Client: The target is a SWIM zinc finger protein from Desulfallas thermosapovorans: MLRRLLGKVDDGRFGRALAGMQAGWQWECKERKAGYVEGYVKHGSKQYMVVIERRGRGGTARCSCEDAVKRGVLCKHIAFAAMSELGLAAAARSAHRQLQVLGR

The starting nanobody, numbered sequentially along the chain, is: DVQLVESGGGLVQPGGSLRLSCAASESVSSGDYDAWYRQGPGEQRELVAVIRRSGATFYADSVKGRFTISRDNAKNMVYLLMSNLRPEDTAVYYCNRDVNSPWGQGTQVTVSS

Predicted starting complex, target first:
């Protein structure tokens, strides 16, 4: 779901999402379950709601930002949310491997 | 699971160059992107470079102009060419593929006079 969705983001918005990560944007997940992620992308005084959900074989995403609402695109905030969720999963697996090694 | 193996690290002097390689234990379908991360002593893992399936590349500001990410899809390899290395580039370097795979052990890069 998340990886396929991120693959549909154009290079410009992908790059702007990465720039947001370096600029200290925050992803605040409110709900995470199989096939569904909801939360807010925050930077400065701004926040944007992002929802990502599985739909049949694919996924859909929406964001409260003007780019997503007016253009119907996978905006930089959707991309940032997906990147953050995928980074959290990778970090958890890395931590799990680290603990297994140390626990010997 | 696919196992990732980083290699090519070592001890180099400031201004030196290294090329890191990332191999997978089995063929993986190309996902959306491949990436390099690094983790310095007492630091969190940070993103260094990304290459997308399109060939588009992205870099952390701290390495832009000095590092080059590349991918050889036929060999299922991802590379990081590091030039003009600085002491602050000292870290364990990790690759990650846009697939559901665990982190590898990484490869140590030490930049010291």
């Amino acid at each position: 779901m998340l990886r396929r969705l991120l693959g549909k983001v154009d290079d410009g918005r992908f790059g702007r999402a990465l720039a947001g990560m370096q600029a200290g944007w925050q992803w605040e997940c409110k709900e995470r379950k199989a096939g569904y992620v909801e939360g807010y992308v925050k930077h400065g005084s701004k926040q944007y709601m992002v929802v990502i959900e599985r739909r049949g074989r694919g996924g859909t995403a929406r964001c409260s930002c003007e780019d997503a609402v007016k253009r119907g695109v996978l905006c930089k905030h959707i991309a940032f949310a997906a990147m953050s969720e995928l980074g959290l999963a990778a970090a958890a697996r890395s931590a799990h491997r680290q603990l297994q090694v140390l626990g010997r | 699971d696919v196992q990732l193996v980083e290699s090519g690290g070592g001890l180099v002097q400031p201004g030196g160059s290294l090329r890191l390689s990332c191999a997978a234990s089995e063929s993986v379908s190309s996902g959306d992107y491949d990436a390099w991360y690094r983790q310095g002593p007492g630091e969190q893992r940070e993103l260094v470079a990304v290459i997308r399936r399109s060939g588009a590349t992205f870099y952390a500001d701290s390495v832009k102009g000095r590092f080059t990410i590349s991918r050889d899809n036929a060999k299922n390899m991802v590379y990081l060419l590091m030039s003009n290395l600085r002491p602050e580039d000292t870290a364990v370097y990790y690759c990650n593929r846009d697939v559901n795979s665990p982190w590898g052990q990484g490869t140590q890069v030490t930049v010291s006079s």

Consultant: All structures and outcomes here are computed predictions, and real binding may differ.

Client: What happens with Tyr33 to Glu in the binder's CDR1 and Val99 to Thr in CDR3?

Consultant: This variant is expected to be a much weaker binder. Tyr33 lies against the target's Leu6 and Phe14; in a shifted pose, Glu33 keeps Phe14 but loses Leu6. Both new residues form hydrogen bonds, to target Arg3 and Arg93 respectively, which may be poor compensation for putting a charge on a hydrophobic patch.

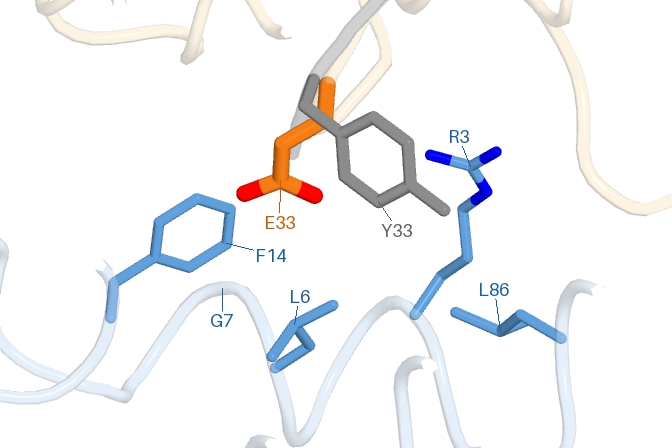
Tyr33 to Glu near target Arg3, Leu6 and Phe14, with the old side chain gray, the new one orange and target residues blue. The close-ups each come from a single predicted structure, whose polar contacts are dashed; some don't hold up in repeat predictions, and the text doesn't count them.

Client: And Tyr33 to Arg, with Tyr59 to Trp in CDR2?

Consultant: The pair is predicted to be deleterious. The pose moves, Arg33 also keeps Phe14 without Leu6, and Trp59 loses tyrosine's faint contact with target Gln22. Neither charge seems to suit position 33, though each comes with another replacement.

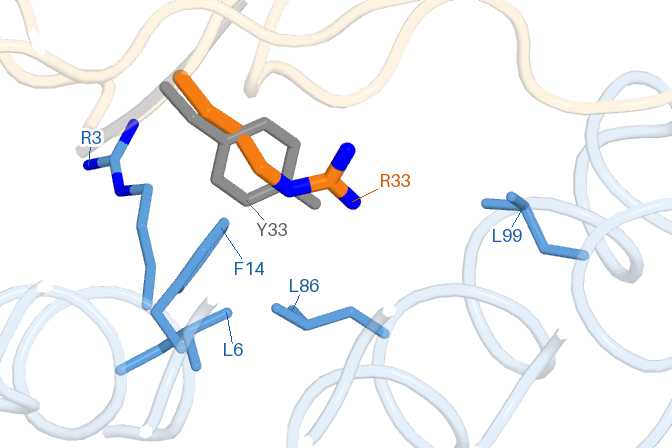
Tyr33 to Arg, beside target Leu6 and Phe14.

Client: What about Asp32 to Tyr and Asn100 to Ser?

Consultant: Their predicted effect is neutral, so the starting design remains the baseline. Tyr32 extends aspartate's contact with target Gly7 to Arg3 and Arg4, and Ser100 makes a backbone hydrogen bond with target Arg93. The pose shifts and the binder's Ser54 loses its hydrogen bond to target Asp11, perhaps cancelling those gains.

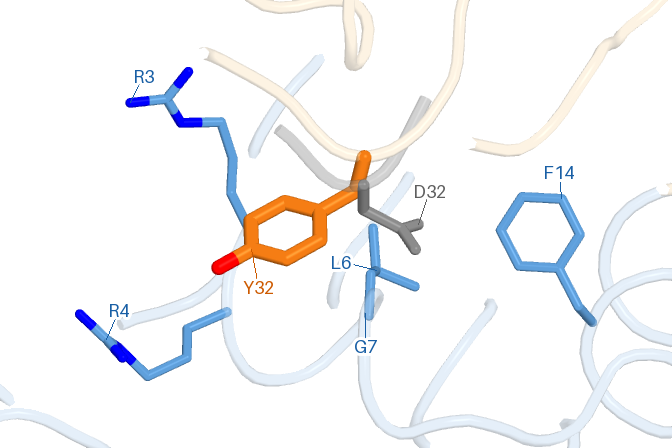
Asp32 to Tyr, with target Arg3, Arg4 and Gly7.

Client: Suppose Asp32 goes to Glu and Tyr33 to Trp.

Consultant: That variant is more likely to bind, by the model, and becomes the baseline. Glu32 still rests on target Gly7, while Trp33 keeps Leu6 and trades Phe14 for Leu86. A broad ring bridging leucines from separate target helices is a plausible reason, even with the Ser54 hydrogen bond lost, but neither replacement is tested alone.

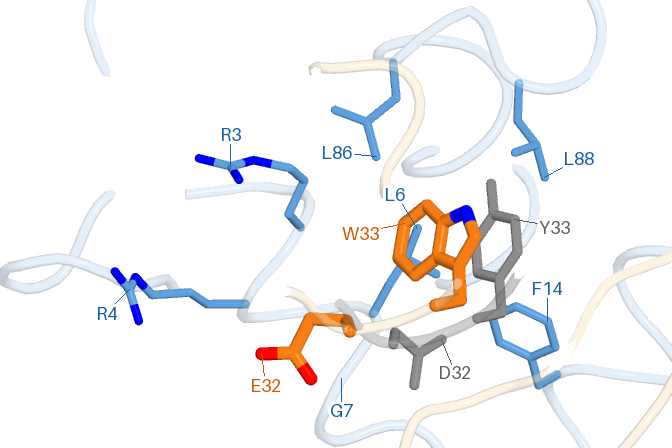
Tyr33 to Trp and Asp32 to Glu, near target Leu6, Gly7, Phe14 and Leu86.

Client: How do Ala56 to Ile and Val99 to Thr fare?

Consultant: Together they are predicted to be strongly deleterious. Ile56 touches target Asp11, as alanine does. Val99 sits against target Leu88, whereas Thr99, in a shifted pose, contacts Leu86 and hydrogen bonds to its backbone. Extra bulk beside Asp11 could be the trouble, but the contacts leave the size of the drop unexplained.

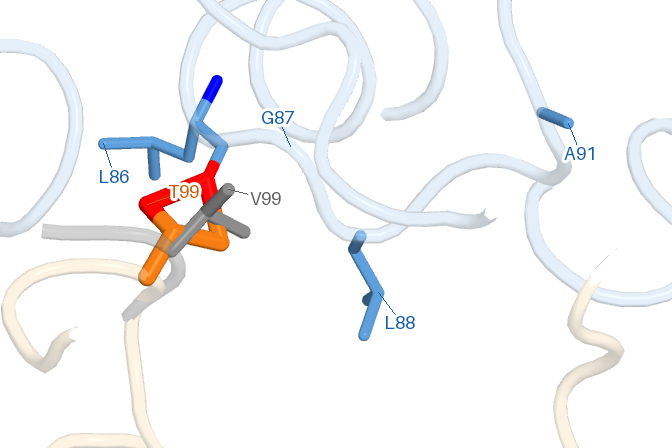
Val99 to Thr, with target Leu86 and Leu88.

Client: What comes of Phe58 to Lys and Asp98 to Tyr?

Consultant: A much weaker binder is expected. Phe58, in CDR2, covers Asp11, Phe14, Gly15 and Leu18 along a target helix, while Lys58 only grazes Asp11. Tyr98 gives up aspartate's salt bridge to target Arg3 and meets Gly87 and Ala90 instead. The binder docks differently, probably because it loses both an aromatic anchor and a charge pair.

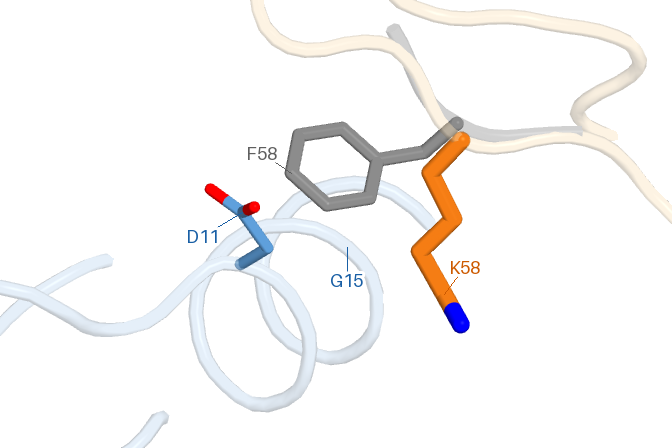
Phe58 to Lys near target Asp11 and Gly15, with the old binder laid onto the new pose.

Client: And Asp98 to Pro with Pro102 to Ile, both in CDR3?

Consultant: By the model, binding becomes less likely. Pro98 still touches target Arg3 but has no charge for the salt bridge, and position 102 makes no lasting target contact either way. The pose shifts and Ser54 regains its hydrogen bond, apparently too little to offset the lost charge or a reshaped loop.

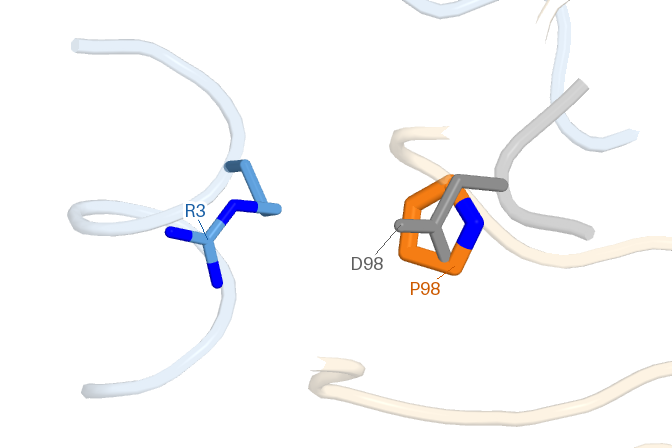
Asp98 to Pro, beside target Arg3.

Client: What does CDR2 do with Val50 to Arg and Arg52 to Lys?

Consultant: The predicted effect is severely deleterious, and the model cannot place the binder reliably. In the baseline, Arg52 hydrogen bonds to the backbone of target Leu6 and Val9, forms a salt bridge with Asp11 and, like Val50, leans on Phe14. Lysine keeps the charge but lacks arginine's flat, branched array of hydrogen bond donors. Arg50 may also bring unwelcome charge against Phe14.

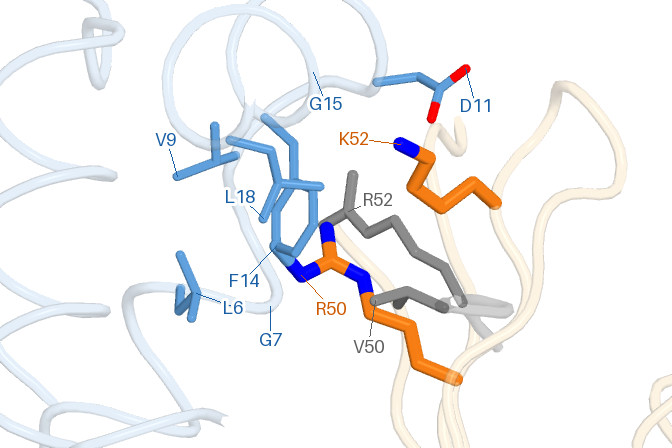
Arg52 to Lys and Val50 to Arg, with target Leu6, Val9, Asp11 and Phe14.

Client: How about Arg52 to Val and Asn100 to Trp?

Consultant: This variant is far less likely to bind, by the model, and its position on the target is uncertain. Valine can supply neither arginine's hydrogen bonds nor its salt bridge. Tryptophan adds considerable bulk where Asn100 touches target Arg3, so it may share the blame.

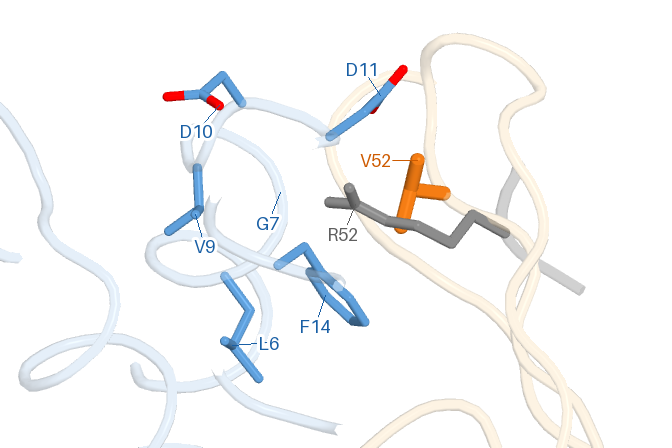
Arg52 to Val, near target Leu6, Val9, Asp11 and Phe14.

Client: What about Val28 to Ile in CDR1 and Ser101 to Thr in CDR3?

Consultant: These are predicted to be beneficial, and both join the baseline. Neither position has a consistent target contact before or after, so the contacts do not explain the gain. The slightly larger side chains might help shape their loops.

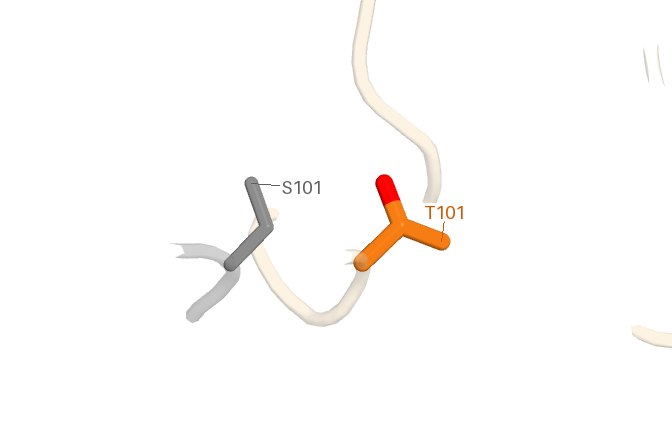
Ser101 to Thr, with no target residue close enough to be drawn.

Client: And Trp33 to Leu alongside Arg52 to Tyr?

Consultant: Expect a far weaker binder, for which the model finds no dependable placement. Leucine offers less surface than Trp33, which now spans target Arg3, Leu6 and Leu86. Tyrosine cannot form a salt bridge with target Asp11 and is unlikely to reproduce arginine's backbone hydrogen bonds, which now include Gly7.

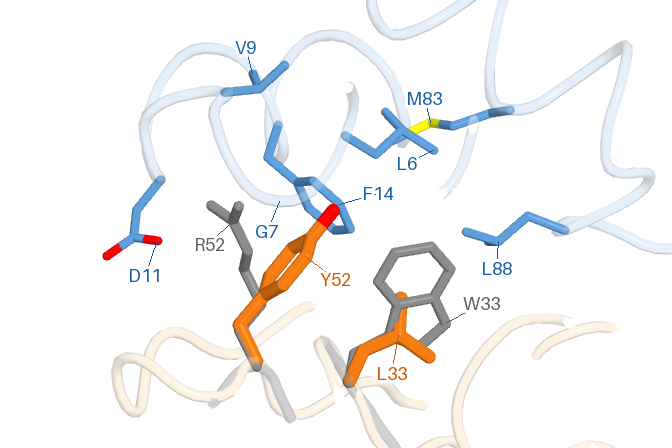
Arg52 to Tyr and Trp33 to Leu near target Leu6, Asp11 and Phe14, with the variant laid onto the earlier design's pose.

Client: What follows from Val50 to Met and Phe58 to Tyr?

Consultant: The prediction is neutral, and the baseline stays. Met50 reaches beyond target Phe14 to Leu18 and Leu88. Tyr58 preserves the ring's contacts with Phe14, Gly15 and Leu18 and hydrogen bonds to the backbone of Asp11. This surface seems to tolerate conservative replacements without rewarding the added contacts.

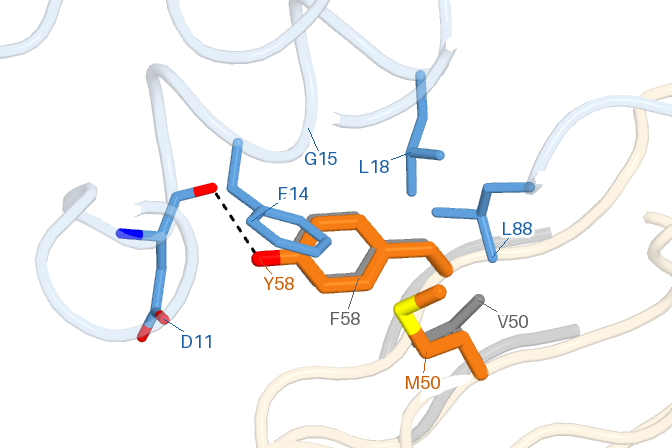
Phe58 to Tyr and Val50 to Met, with target Asp11, Phe14, Leu18 and Leu88.

Client: Suppose Glu32 returns to Asp and Ser54 goes to Ala.

Consultant: That is expected to be a weaker binder. The shorter Asp32 only brushes target Arg3, Leu6 and Gly7, where glutamate sits against Gly7. Ser54 hydrogen bonds to target Asp11 in this baseline, and alanine has no hydroxyl to do so. Either loss could outweigh a new salt bridge from the binder's Asp1 to target Arg97.

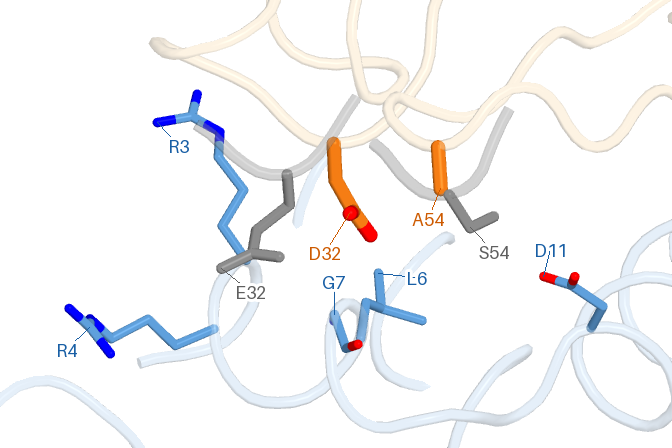
Glu32 to Asp and Ser54 to Ala, near target Gly7 and Asp11.

Client: How do Arg52 to Gln and Asn100 to Val compare?

Consultant: They make binding much less likely, by the model. Gln52 still touches target Phe14 and hydrogen bonds to Asp11, but the salt bridge and backbone hydrogen bonds disappear. Val100 meets target Leu86 instead of Arg3, and the binder's Phe58 loses Asp11 and Phe14. Arginine may therefore help seat the neighboring ring too.

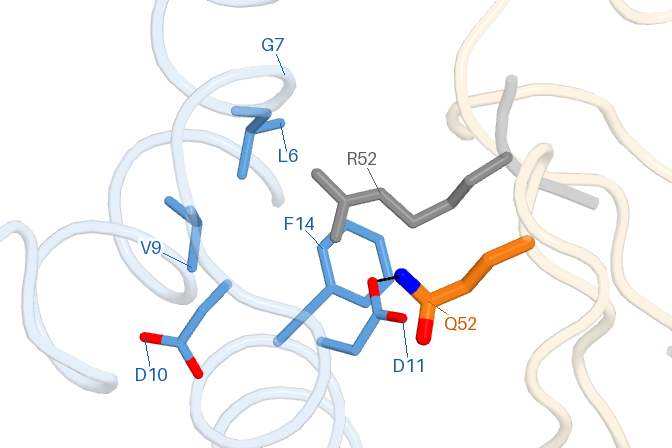
Arg52 to Gln, with target Leu6, Val9, Asp11 and Phe14.

Client: What about Ser54 to Asn and Val99 to Asn?

Consultant: This variant is expected to be a stronger binder and becomes the baseline. Asn54 keeps the hydrogen bond to target Asp11, while Asn99 exchanges valine's contact with Leu88 for a hydrogen bond to the backbone of Met83. As the pose shifts, the binder's Glu32 moves from Gly7 to Leu6, and Asp1 forms salt bridges with target Arg93 and Arg97. The gain may come from this whole rearrangement.

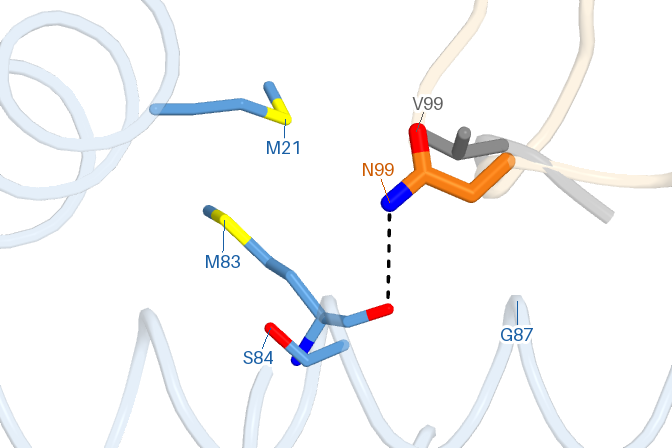
Val99 to Asn near target Met83, with the old binder laid onto the new pose.

Client: And Asn54 back to Ser, with Phe58 to Asp?

Consultant: The pair is predicted to be highly deleterious, leaving no trustworthy docking arrangement. Serine can hydrogen bond to target Asp11 in earlier designs, so suspicion falls mainly on Asp58. It removes the ring covering target Phe14, Gly15 and Leu18 and puts a negative charge near Asp11.

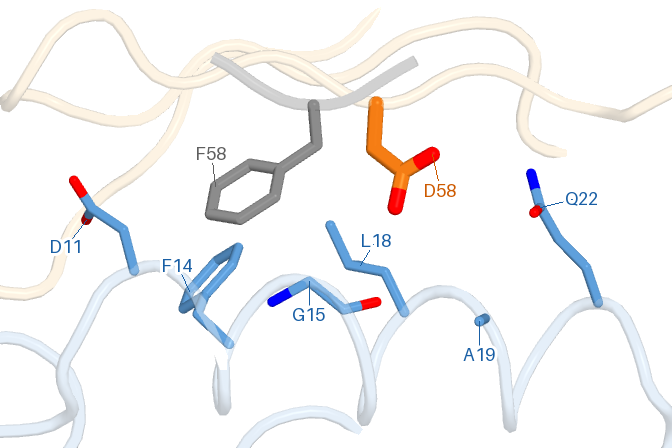
Phe58 to Asp, with target Asp11, Phe14, Gly15 and Leu18.

Client: Which design comes out best?

Consultant: The one carrying Ile28, Glu32, Trp33, Asn54, Asn99 and Thr101. It has a confidently modelled interface and is expected to be a much stronger binder than the start: DVQLVESGGGLVQPGGSLRLSCAASESISSGEWDAWYRQGPGEQRELVAVIRRNGATFYADSVKGRFTISRDNAKNMVYLLMSNLRPEDTAVYYCNRDNNTPWGQGTQVTVSS

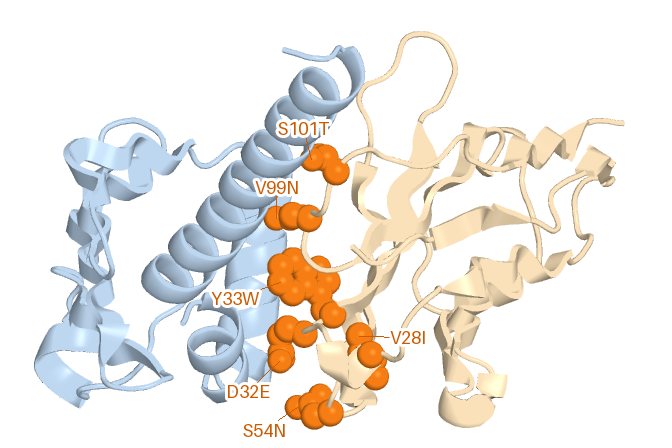
The final complex, with the target pale blue, the binder pale orange and side chains that differ from the start as orange spheres.

Client: What does this target want from a binder?

Consultant: The predictions favor a core of Arg52, for the target's Asp11 and nearby loop backbone; Phe or Tyr at 58, over target Phe14, Gly15 and Leu18; and Trp33, against target Leu6, Phe14, Met83 and Leu86. The binder's Leu47 and Val50 add hydrophobic contact with Leu18.

Around that core, they favor polar partners: Asp98 for target Arg3, Asp1 for Arg93 and Arg97, and a hydrogen bond donor at 54 for Asp11. In CDR3, Asn99, Asn100 and Thr101 end up hydrogen bonded to target Met83, Arg93 and the Ala90 and Ala91 backbone, respectively.

The predictions disfavor replacing Arg52 or Asp98, placing charge at 33 or 58, and using Thr at 99. Because the replacements all come in pairs, these preferences are inferences, best supported where the pattern repeats, as at 52 and 58.